A minibinder against a bacterial GNAT-family acetyltransferase

Target sequence: MDEPDLSTVNCRFLKAADTNELMALYKDAGWWDQACEQHPQFLSRVVPDSALFVGAFYQKKMIGMGRALSDLVSDAYIQDVVVLQKFRGIGIGRKIIHTLITGLKEHGVDWIGLIGEPGTRKFYESLGFRPMSGHTPYRLKD

Starting minibinder, 91 residues: MDRDEFYELFNELFDVAFEYISNGKVDEERLERVFEKMMELLEESGGSGNLAKAFIGALELVEEFYPDLRPYVEEYLEEFEELLEELEEDQ

Computed backbone of the complex, before any changes:
Amino acid sequence: MDEPDLSTVNCRFLKAADTNELMALYKDAGWWDQACEQHPQFLSRVVPDSALFVGAFYQKKMIGMGRALSDLVSDAYIQDVVVLQKFRGIGIGRKIIHTLITGLKEHGVDWIGLIGEPGTRKFYESLGFRPMSGHTPYRLKD
Amino acid sequence: MDRDEFYELFNELFDVAFEYISNGKVDEERLERVFEKMMELLEESGGSGNLAKAFIGALELVEEFYPDLRPYVEEYLEEFEELLEELEEDQ
């Protein structure tokens, strides 16, 4: 029985990733829409254009990811945190976030924010994040 | 400072930890080389406090996610903590 556990998943900082594995993660997260389908070449820029990109690997396949966008001066935003559904619930997301935070601290970043997907509040609070009371996220209309 | 060098050392540290899970043995020689490279990078940085803190963070993550490896990394963690104290006193 090859049931994964946290110790069998390795997190790594990446400079490049397999675009098919990235696509699978975006699709599993529900982030693959019509615009992505029309312009899949954005996948080649996700890793090199992120300030930090972390991949989580099981048996040499990337089964989770997360990235940070930052000018690496004082603050950063974490986004695109996802673990394939069959690998969720064993702490891989926590490992990804801690890896990102370690890399951000190397740059002296002292403010790390994110916008959590619905239903992720307890997950991020368990990692030490707190809701930004009185703030409202905005997105340009689409 | 070369951002790639920290990421490469982080990845190599965790490759040693991951290989322990796969093989049941710690490659102590490889682990020692990782720590030597960490010390070299810290020296080349002119004693960057942020880099020292990041190495401490990486070693603490090994202890958190691979607790059986604590005996192999604890001495190195203490060494970096002492160096960080010295660097902050000299700053």
């Amino acid at each position: 029985m090859d049931e994964p556990d946290l110790s069998t998943v390795n997190c790594r900082f990446l400079k490049a990733a397999d675009t098919n594995e990235l696509m699978a993660l975006y699709k599993d997260a529900g982030w693959w829409d019509q615009a992505c389908e029309q312009h899949p070449q954005f996948l080649s820029r996700v890793v090199p254009d992120s300030a930090l990109f972390v991949g989580a690997f099981y048996q040499k396949k990337m089964i989770g990811m997360g990235r940070a966008l930052s000018d690496l001066v004082s603050d950063a935003y974490i986004q695109d945190v996802v673990v394939l559904q069959k690998f969720r619930g064993i702490g891989i997301g926590r490992k990804i976030i801690h890896t990102l935070i370690t890399g951000l601290k190397e740059h002296g970043v002292d403010w790390i924010g994110l916008i959590g997907e619905p239903g992720t509040r307890k997950f991020y609070e368990s990692l030490g994040f707190r809701p930004m009371s009185g703030h409202t996220p905005y997105r340009l209309k689409d | 400072m070369d951002r790639d060098e920290f990421y490469e050392l982080f990845n190599e540290l965790f490759d040693v930890a991951f290989e322990y899970i796969s093989n049941g043995k710690v490659d102590e020689e490889r682990l020692e080389r990782v720590f030597e490279k960490m010390m070299e990078l810290l020296e080349e940085s002119g004693g960057s406090g942020n880099l020292a803190k990041a190495f401490i963070g990486a070693l603490e993550l090994v202890e958190e996610f691979y607790p059986d490896l604590r005996p192999y990394v604890e001495e190195y963690l203490e060494e970096f903590e002492e160096l960080l104290e010295e660097l902050e006193e000299d700053q």

The site on the acetyltransferase combined a short helix at L6 to T8, a strand from N10 to F13, the strand residues A51 and L52, and a helix running from R94 to H107. The binder's first helix followed the N10 strand, while its third lay against the R94 helix. All structures and binding effects described here were predicted by computer, not measured in a laboratory. Each design was compared with the template, the best design up to that point, and mutations always refer to the binder.

The first design combined F6Y and L61I. Binder F6 had rested against target F13 and E106, and L61 against target H98. Checked in silico, the pair looked like a downgrade, and the template stayed. I61 reached target T99 as well as H98, but Y6 lost target F13, and binder F10 lost T99. The added hydroxyl or the branched isoleucine may have disturbed the nonpolar packing.

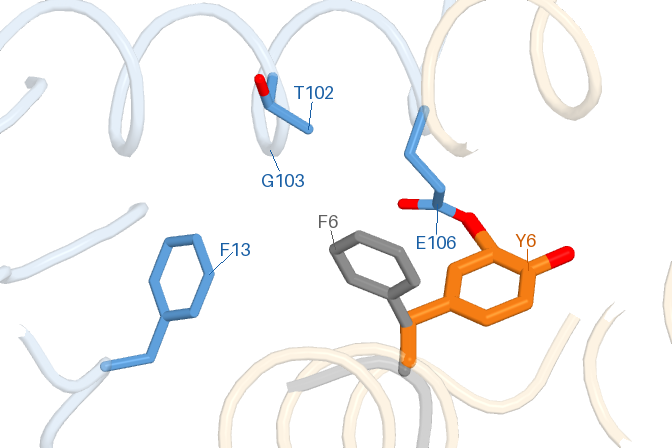
F6Y with target F13, T102, G103 and E106, showing the old side chain in gray, the new in orange and the target's residues in blue. Each close-up shows one of several predicted models, with close polar atoms joined by dashes; the text follows the consensus of the predictions, so the two can differ.

D15Q came with L61P. Binder D15 had formed a hydrogen bond with target N10 and a salt bridge with R12, while L61 lay on target H98. The mutations pushed predicted binding far downward and were dropped. No reliable complex emerged. Glutamine removed the charge facing R12, and proline tends to break a helix, so either could have been responsible.

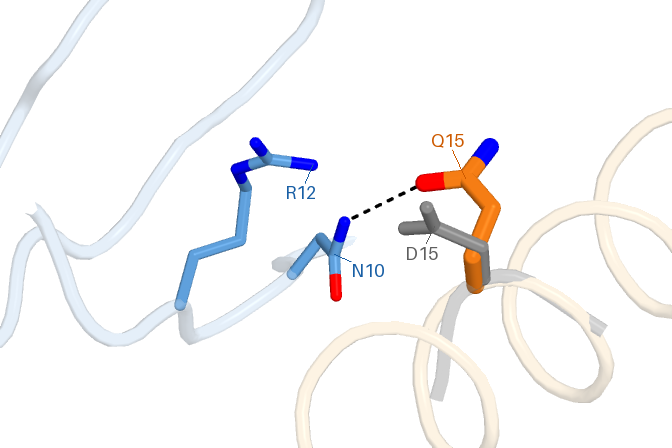
D15Q with target N10 and R12.

F10Y altered a binder ring that sat against target F13, T99 and T102. The predicted effect on binding was positive, and this design became the template. Y10 kept that packing and added a hydrogen bond to T99. Tyrosine probably suited a patch that offered both nonpolar surface for its ring and a threonine partner for its hydroxyl.

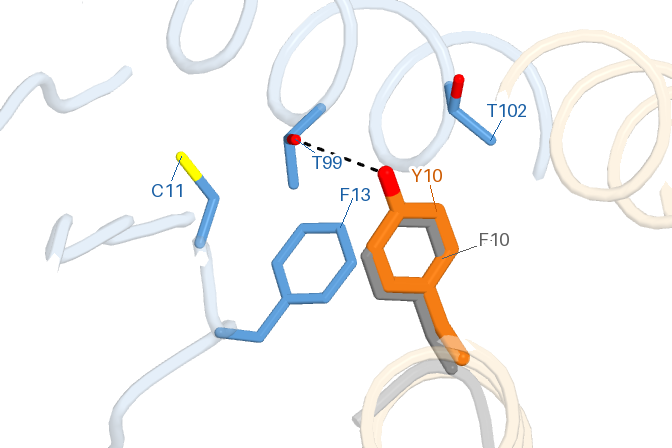
F10Y with target C11, F13, T99 and T102.

R3K and Y66W followed. Binder R3 had originally contacted target L72 and H107, while Y66 touched target S7 and hydrogen-bonded to K95. In silico this looked like a large downgrade, and neither was kept. K3 retained the arginine's packing. W66 stayed on S7 and bonded to its backbone but gave up K95, and binder F6 lost target T102. The missing tyrosine hydroxyl was a plausible cause, although R3K could have contributed.

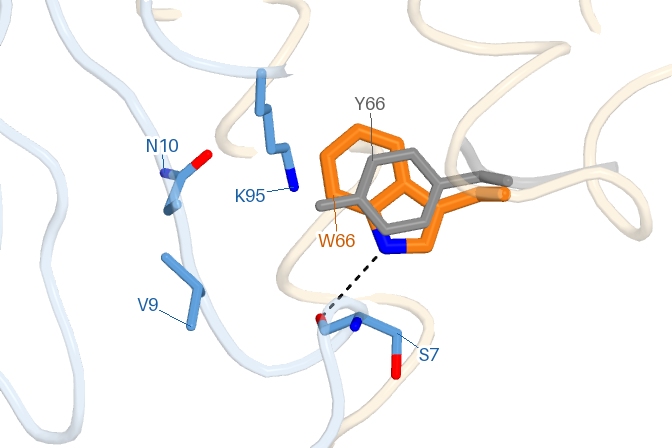
Y66W with target S7, V9, N10 and K95.

N11Y replaced a binder asparagine that lay against target R12 and F13 and hydrogen-bonded to the F13 backbone. It drove predicted binding sharply downward, leaving the template in place. The binder could no longer be positioned with confidence. A small amide can pair with exposed backbone at a strand's edge, and a bulky ring probably had neither the room nor the geometry to do so.

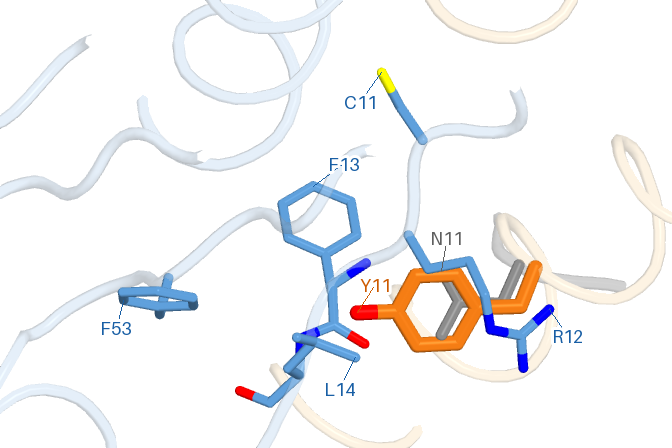
N11Y overlaid on the template's pose, with target C11, R12, F13, L14 and F53.

The next design carried L51R and E64K. Binder L51 had leaned on target E106, and E64 had formed a salt bridge with target R94. The computed effect was strongly negative, and both were discarded. R51 made a salt bridge with E106, but K64 lost R94 and only grazed target H98. Placing a positive charge near R94 may have cost more than the new ion pair returned.

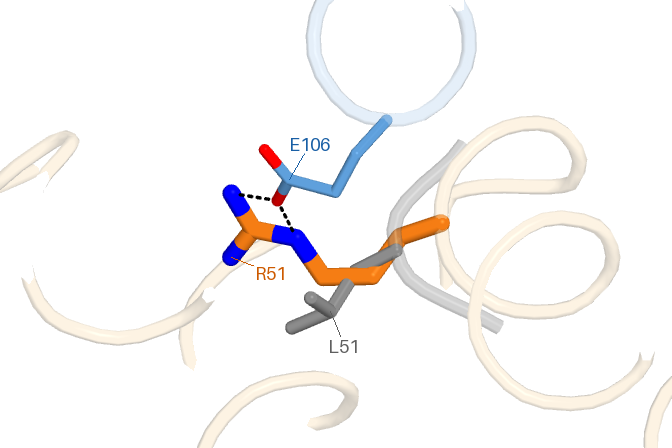
L51R with target E106.

D15N and E64L changed the binder acids that paired with target R12 and R94, respectively. Modelled together, they looked like a severe downgrade and were set aside. The prediction settled on no dependable arrangement. Asparagine preserved the shape of aspartate without its charge, and leucine offered nothing polar, so the loss of one or both salt bridges was the likely explanation.

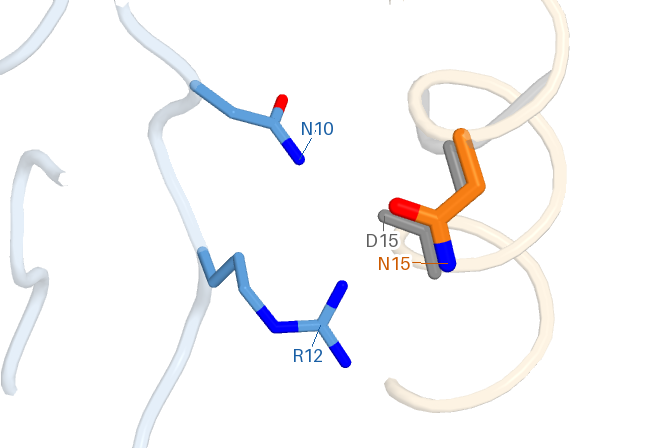
D15N overlaid on the template's pose, with target N10 and R12.

N11D and D15L altered the binder residues that held the target strand, N11 at the F13 backbone and D15 at N10 and R12. Expected binding moved steeply downward, and the template stood. The placement of the binder became uncertain. Aspartate lacks the amide's hydrogen-bond donor and leucine cannot pair with arginine, so shifting the negative charge one helical turn apparently did not replace the original arrangement.

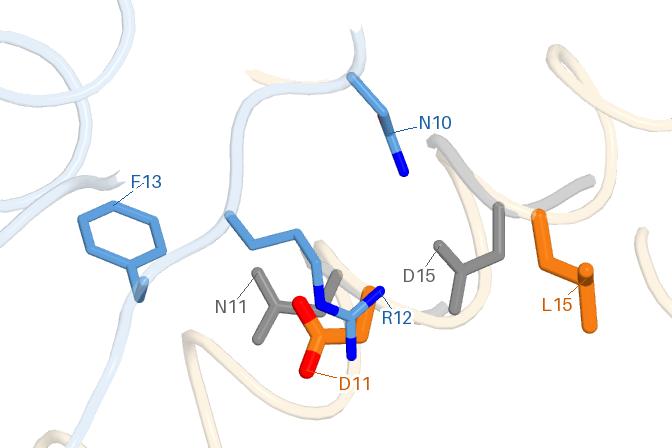
N11D and D15L overlaid on the template's pose, with target N10, R12 and F13.

N11S was paired with F18Y. Binder N11 had bonded to the target F13 backbone, and F18 had covered target T8 and N10. The effect on predicted binding was heavily negative, so neither was retained. There was no trustworthy model of the contacts. Serine may have been too short to reach the backbone, although the extra hydroxyl at position 18 could also have interfered.

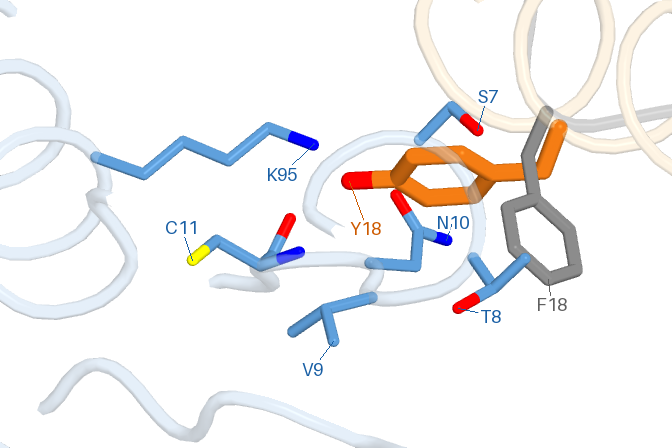
F18Y overlaid on the template's pose, with target S7, T8, V9, N10, C11 and K95.

Y10S and E64D shortened binder Y10, which had spanned target F13, T99 and T102, and E64, the partner of target R94. The calculation indicated a large downgrade, and the template was unchanged. Docking was too uncertain to assign contacts. Serine presumably left a gap where the ring had been, and aspartate, though still acidic, may have fallen short of R94.

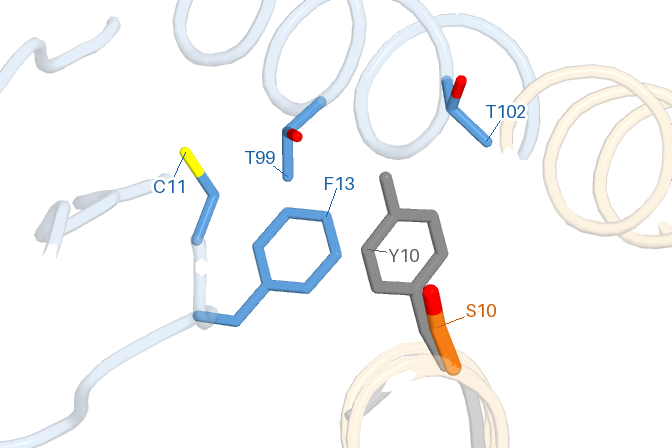
Y10S overlaid on the template's pose, with target C11, F13, T99 and T102.

F14I changed a binder residue that had only brushed target N10. It pushed computed binding downward and was not adopted. I14 lightly touched target N10 and C11. Elsewhere, binder N50, F65 and Y66 gained packing, but Y10 lost target T102 and D15 lost its hydrogen bond to N10. The phenylalanine may therefore have mattered indirectly, by keeping its neighbors in position.

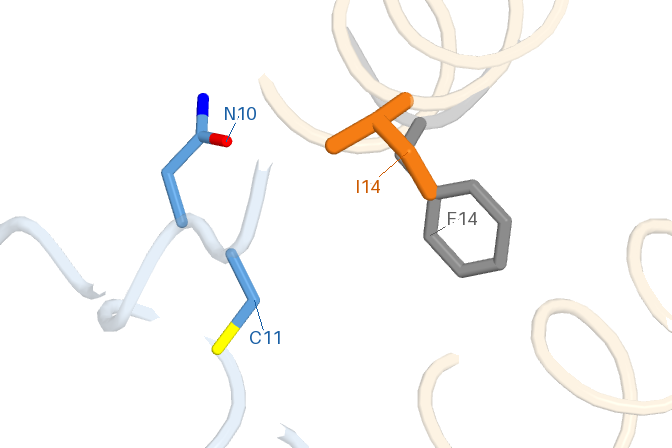
F14I with target N10 and C11.

Y7R was introduced with S22E. Binder Y7 had lain against target F13 and L52 and hydrogen-bonded to H107, whereas S22 had no lasting contact. The modelled effect was positive, and both entered the template. R7 preserved the packing and exchanged the H107 bond for one to the backbone of target A51, while E22 remained unengaged. Arginine's hydrocarbon stem could plausibly stand in for the ring while its tip reached a carbonyl, but the gain could not be assigned to either mutation alone.

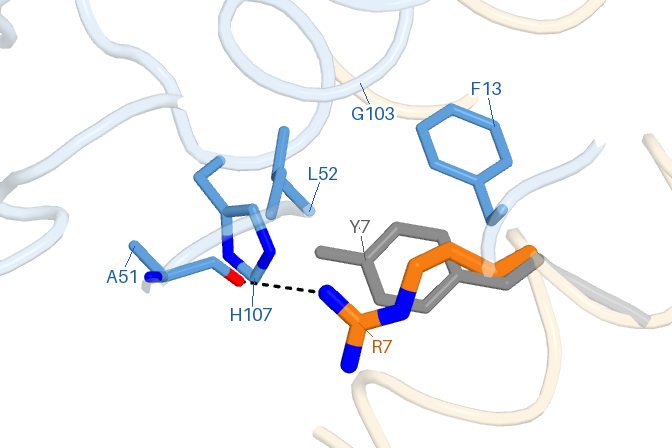
Y7R with target F13, A51, L52, G103 and H107.

F18T replaced the binder ring over target T8 and N10. Checked in silico, it looked like an upgrade and was carried forward. T18 gave up T8 but stayed against N10 and formed a hydrogen bond to it, and binder Y66 gained a bond to the target S7 backbone. This polar stretch of the target seemed better served by a small hydroxyl-bearing residue than by an aromatic one.

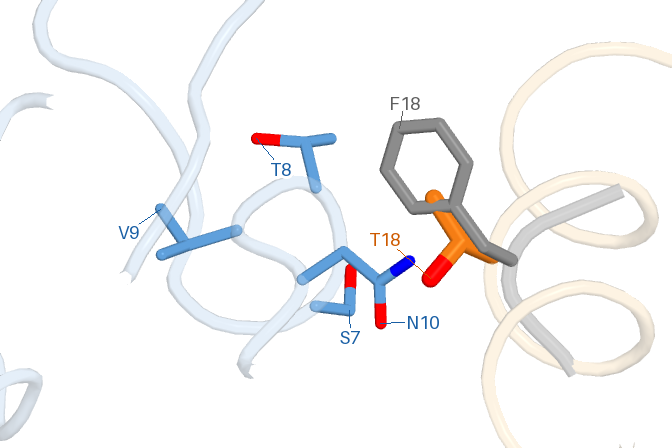
F18T with target S7, T8, V9 and N10.

N11R and F14Q were made together. Binder N11 had engaged target R12 and F13, with F14 just skimming target N10. Predicted binding went far downward, and the template was retained. No convincing bound arrangement was found. Arginine brought length and positive charge close to R12, while glutamine removed a ring that may have supported nearby residues, and either could have upset the fit.

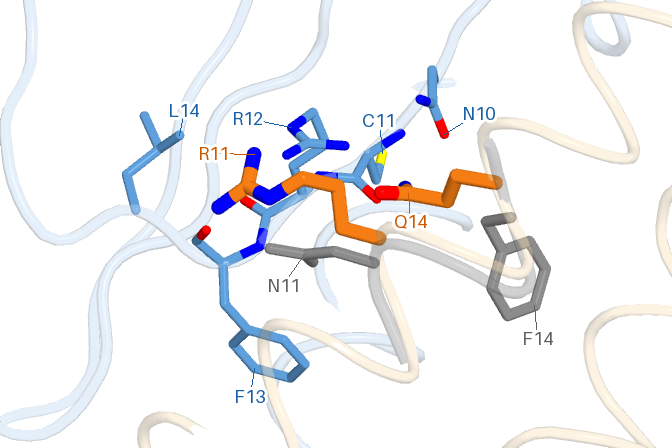
N11R and F14Q overlaid on the template's pose, with target N10, C11, R12, F13 and L14.

R3S accompanied G57S. In the template, binder R3 touched and hydrogen-bonded to target H107, while G57 made no persistent contact. The expected effect on binding was positive, and the design became the new template. S3 still touched H107, without the hydrogen bond. S57 met target T102 and hydrogen-bonded to K105, while binder N50 gained target G108 and L51 lost E106. A small polar side chain in place of glycine may have filled unused space, though its share was not separated from that of R3S.

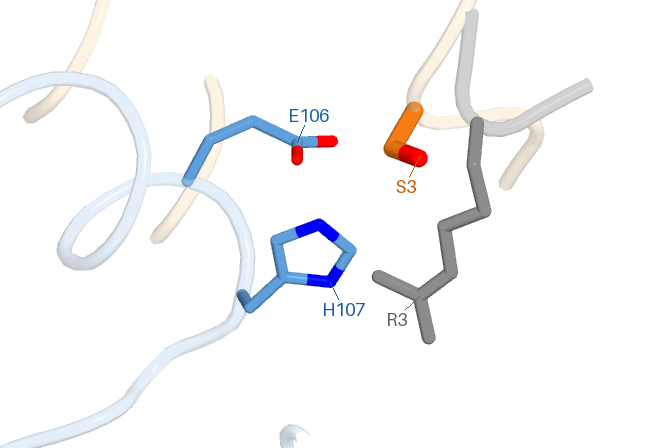
R3S with target E106 and H107.

I21G was combined with L59Y. Binder I21 had rested on target S7, and L59 had made no regular contact. In silico the pair looked like an upgrade, and both were kept. G21 scarcely touched target S7 and T8, and Y59 stayed clear of the target. Binder T18 and E22 now reached T8, however, and L51 regained target E106. Removing the isoleucine may have let the helix settle closer, but an indirect effect of L59Y remained possible.

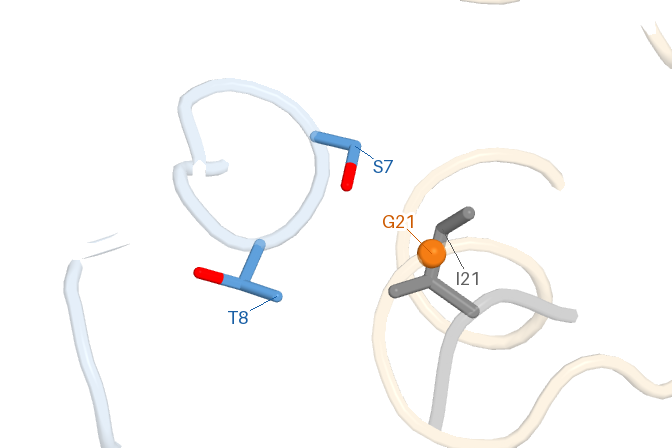
I21G with target S7 and T8.

The best design overall carried R3S, Y7R, F10Y, F18T, I21G, S22E, G57S and L59Y. It was predicted to bind far better than the starting binder, through a confidently modelled interface, although the bond from binder R7 to target A51 did not persist.

Final sequence: MDSDEFRELYNELFDVATEYGENGKVDEERLERVFEKMMELLEESGGSGNLAKAFISAYELVEEFYPDLRPYVEEYLEEFEELLEELEEDQ

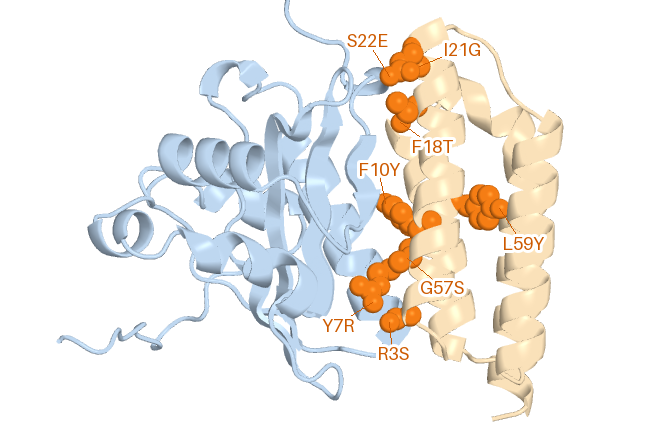
The whole final complex, with the target in pale blue, the binder in pale orange and side chains that differ from the start as orange spheres.

Along the target strand, the predictions favored an asparagine at binder position 11 for the F13 backbone, an aspartate at 15 for N10 and R12, and a small hydrogen-bonding threonine at 18 for N10. Around target F13 they favored substantial nonpolar surface, supplied by binder F6, the stem of R7 and the ring of Y10, whose hydroxyl reached T99. Along the target's long helix, the preferred design set binder S57 against T102 and K105, L61 against H98, E64 against R94, and F65 and Y66 against K95. Binder positions 3 and 21 tolerated small residues.

The predictions argued against replacing binder N11, the lightly contacting F14 or the ring at position 10 with the alternatives that lacked their shape or chemistry. They also disfavored designs that removed the charge of D15, shortened, neutralized or reversed E64, put tryptophan at 66, or placed proline in the third helix, although that evidence came from paired mutations. The gains in predicted binding came from designs that kept the salt bridges and the backbone bond at target F13, often while adding a hydrogen bond nearby.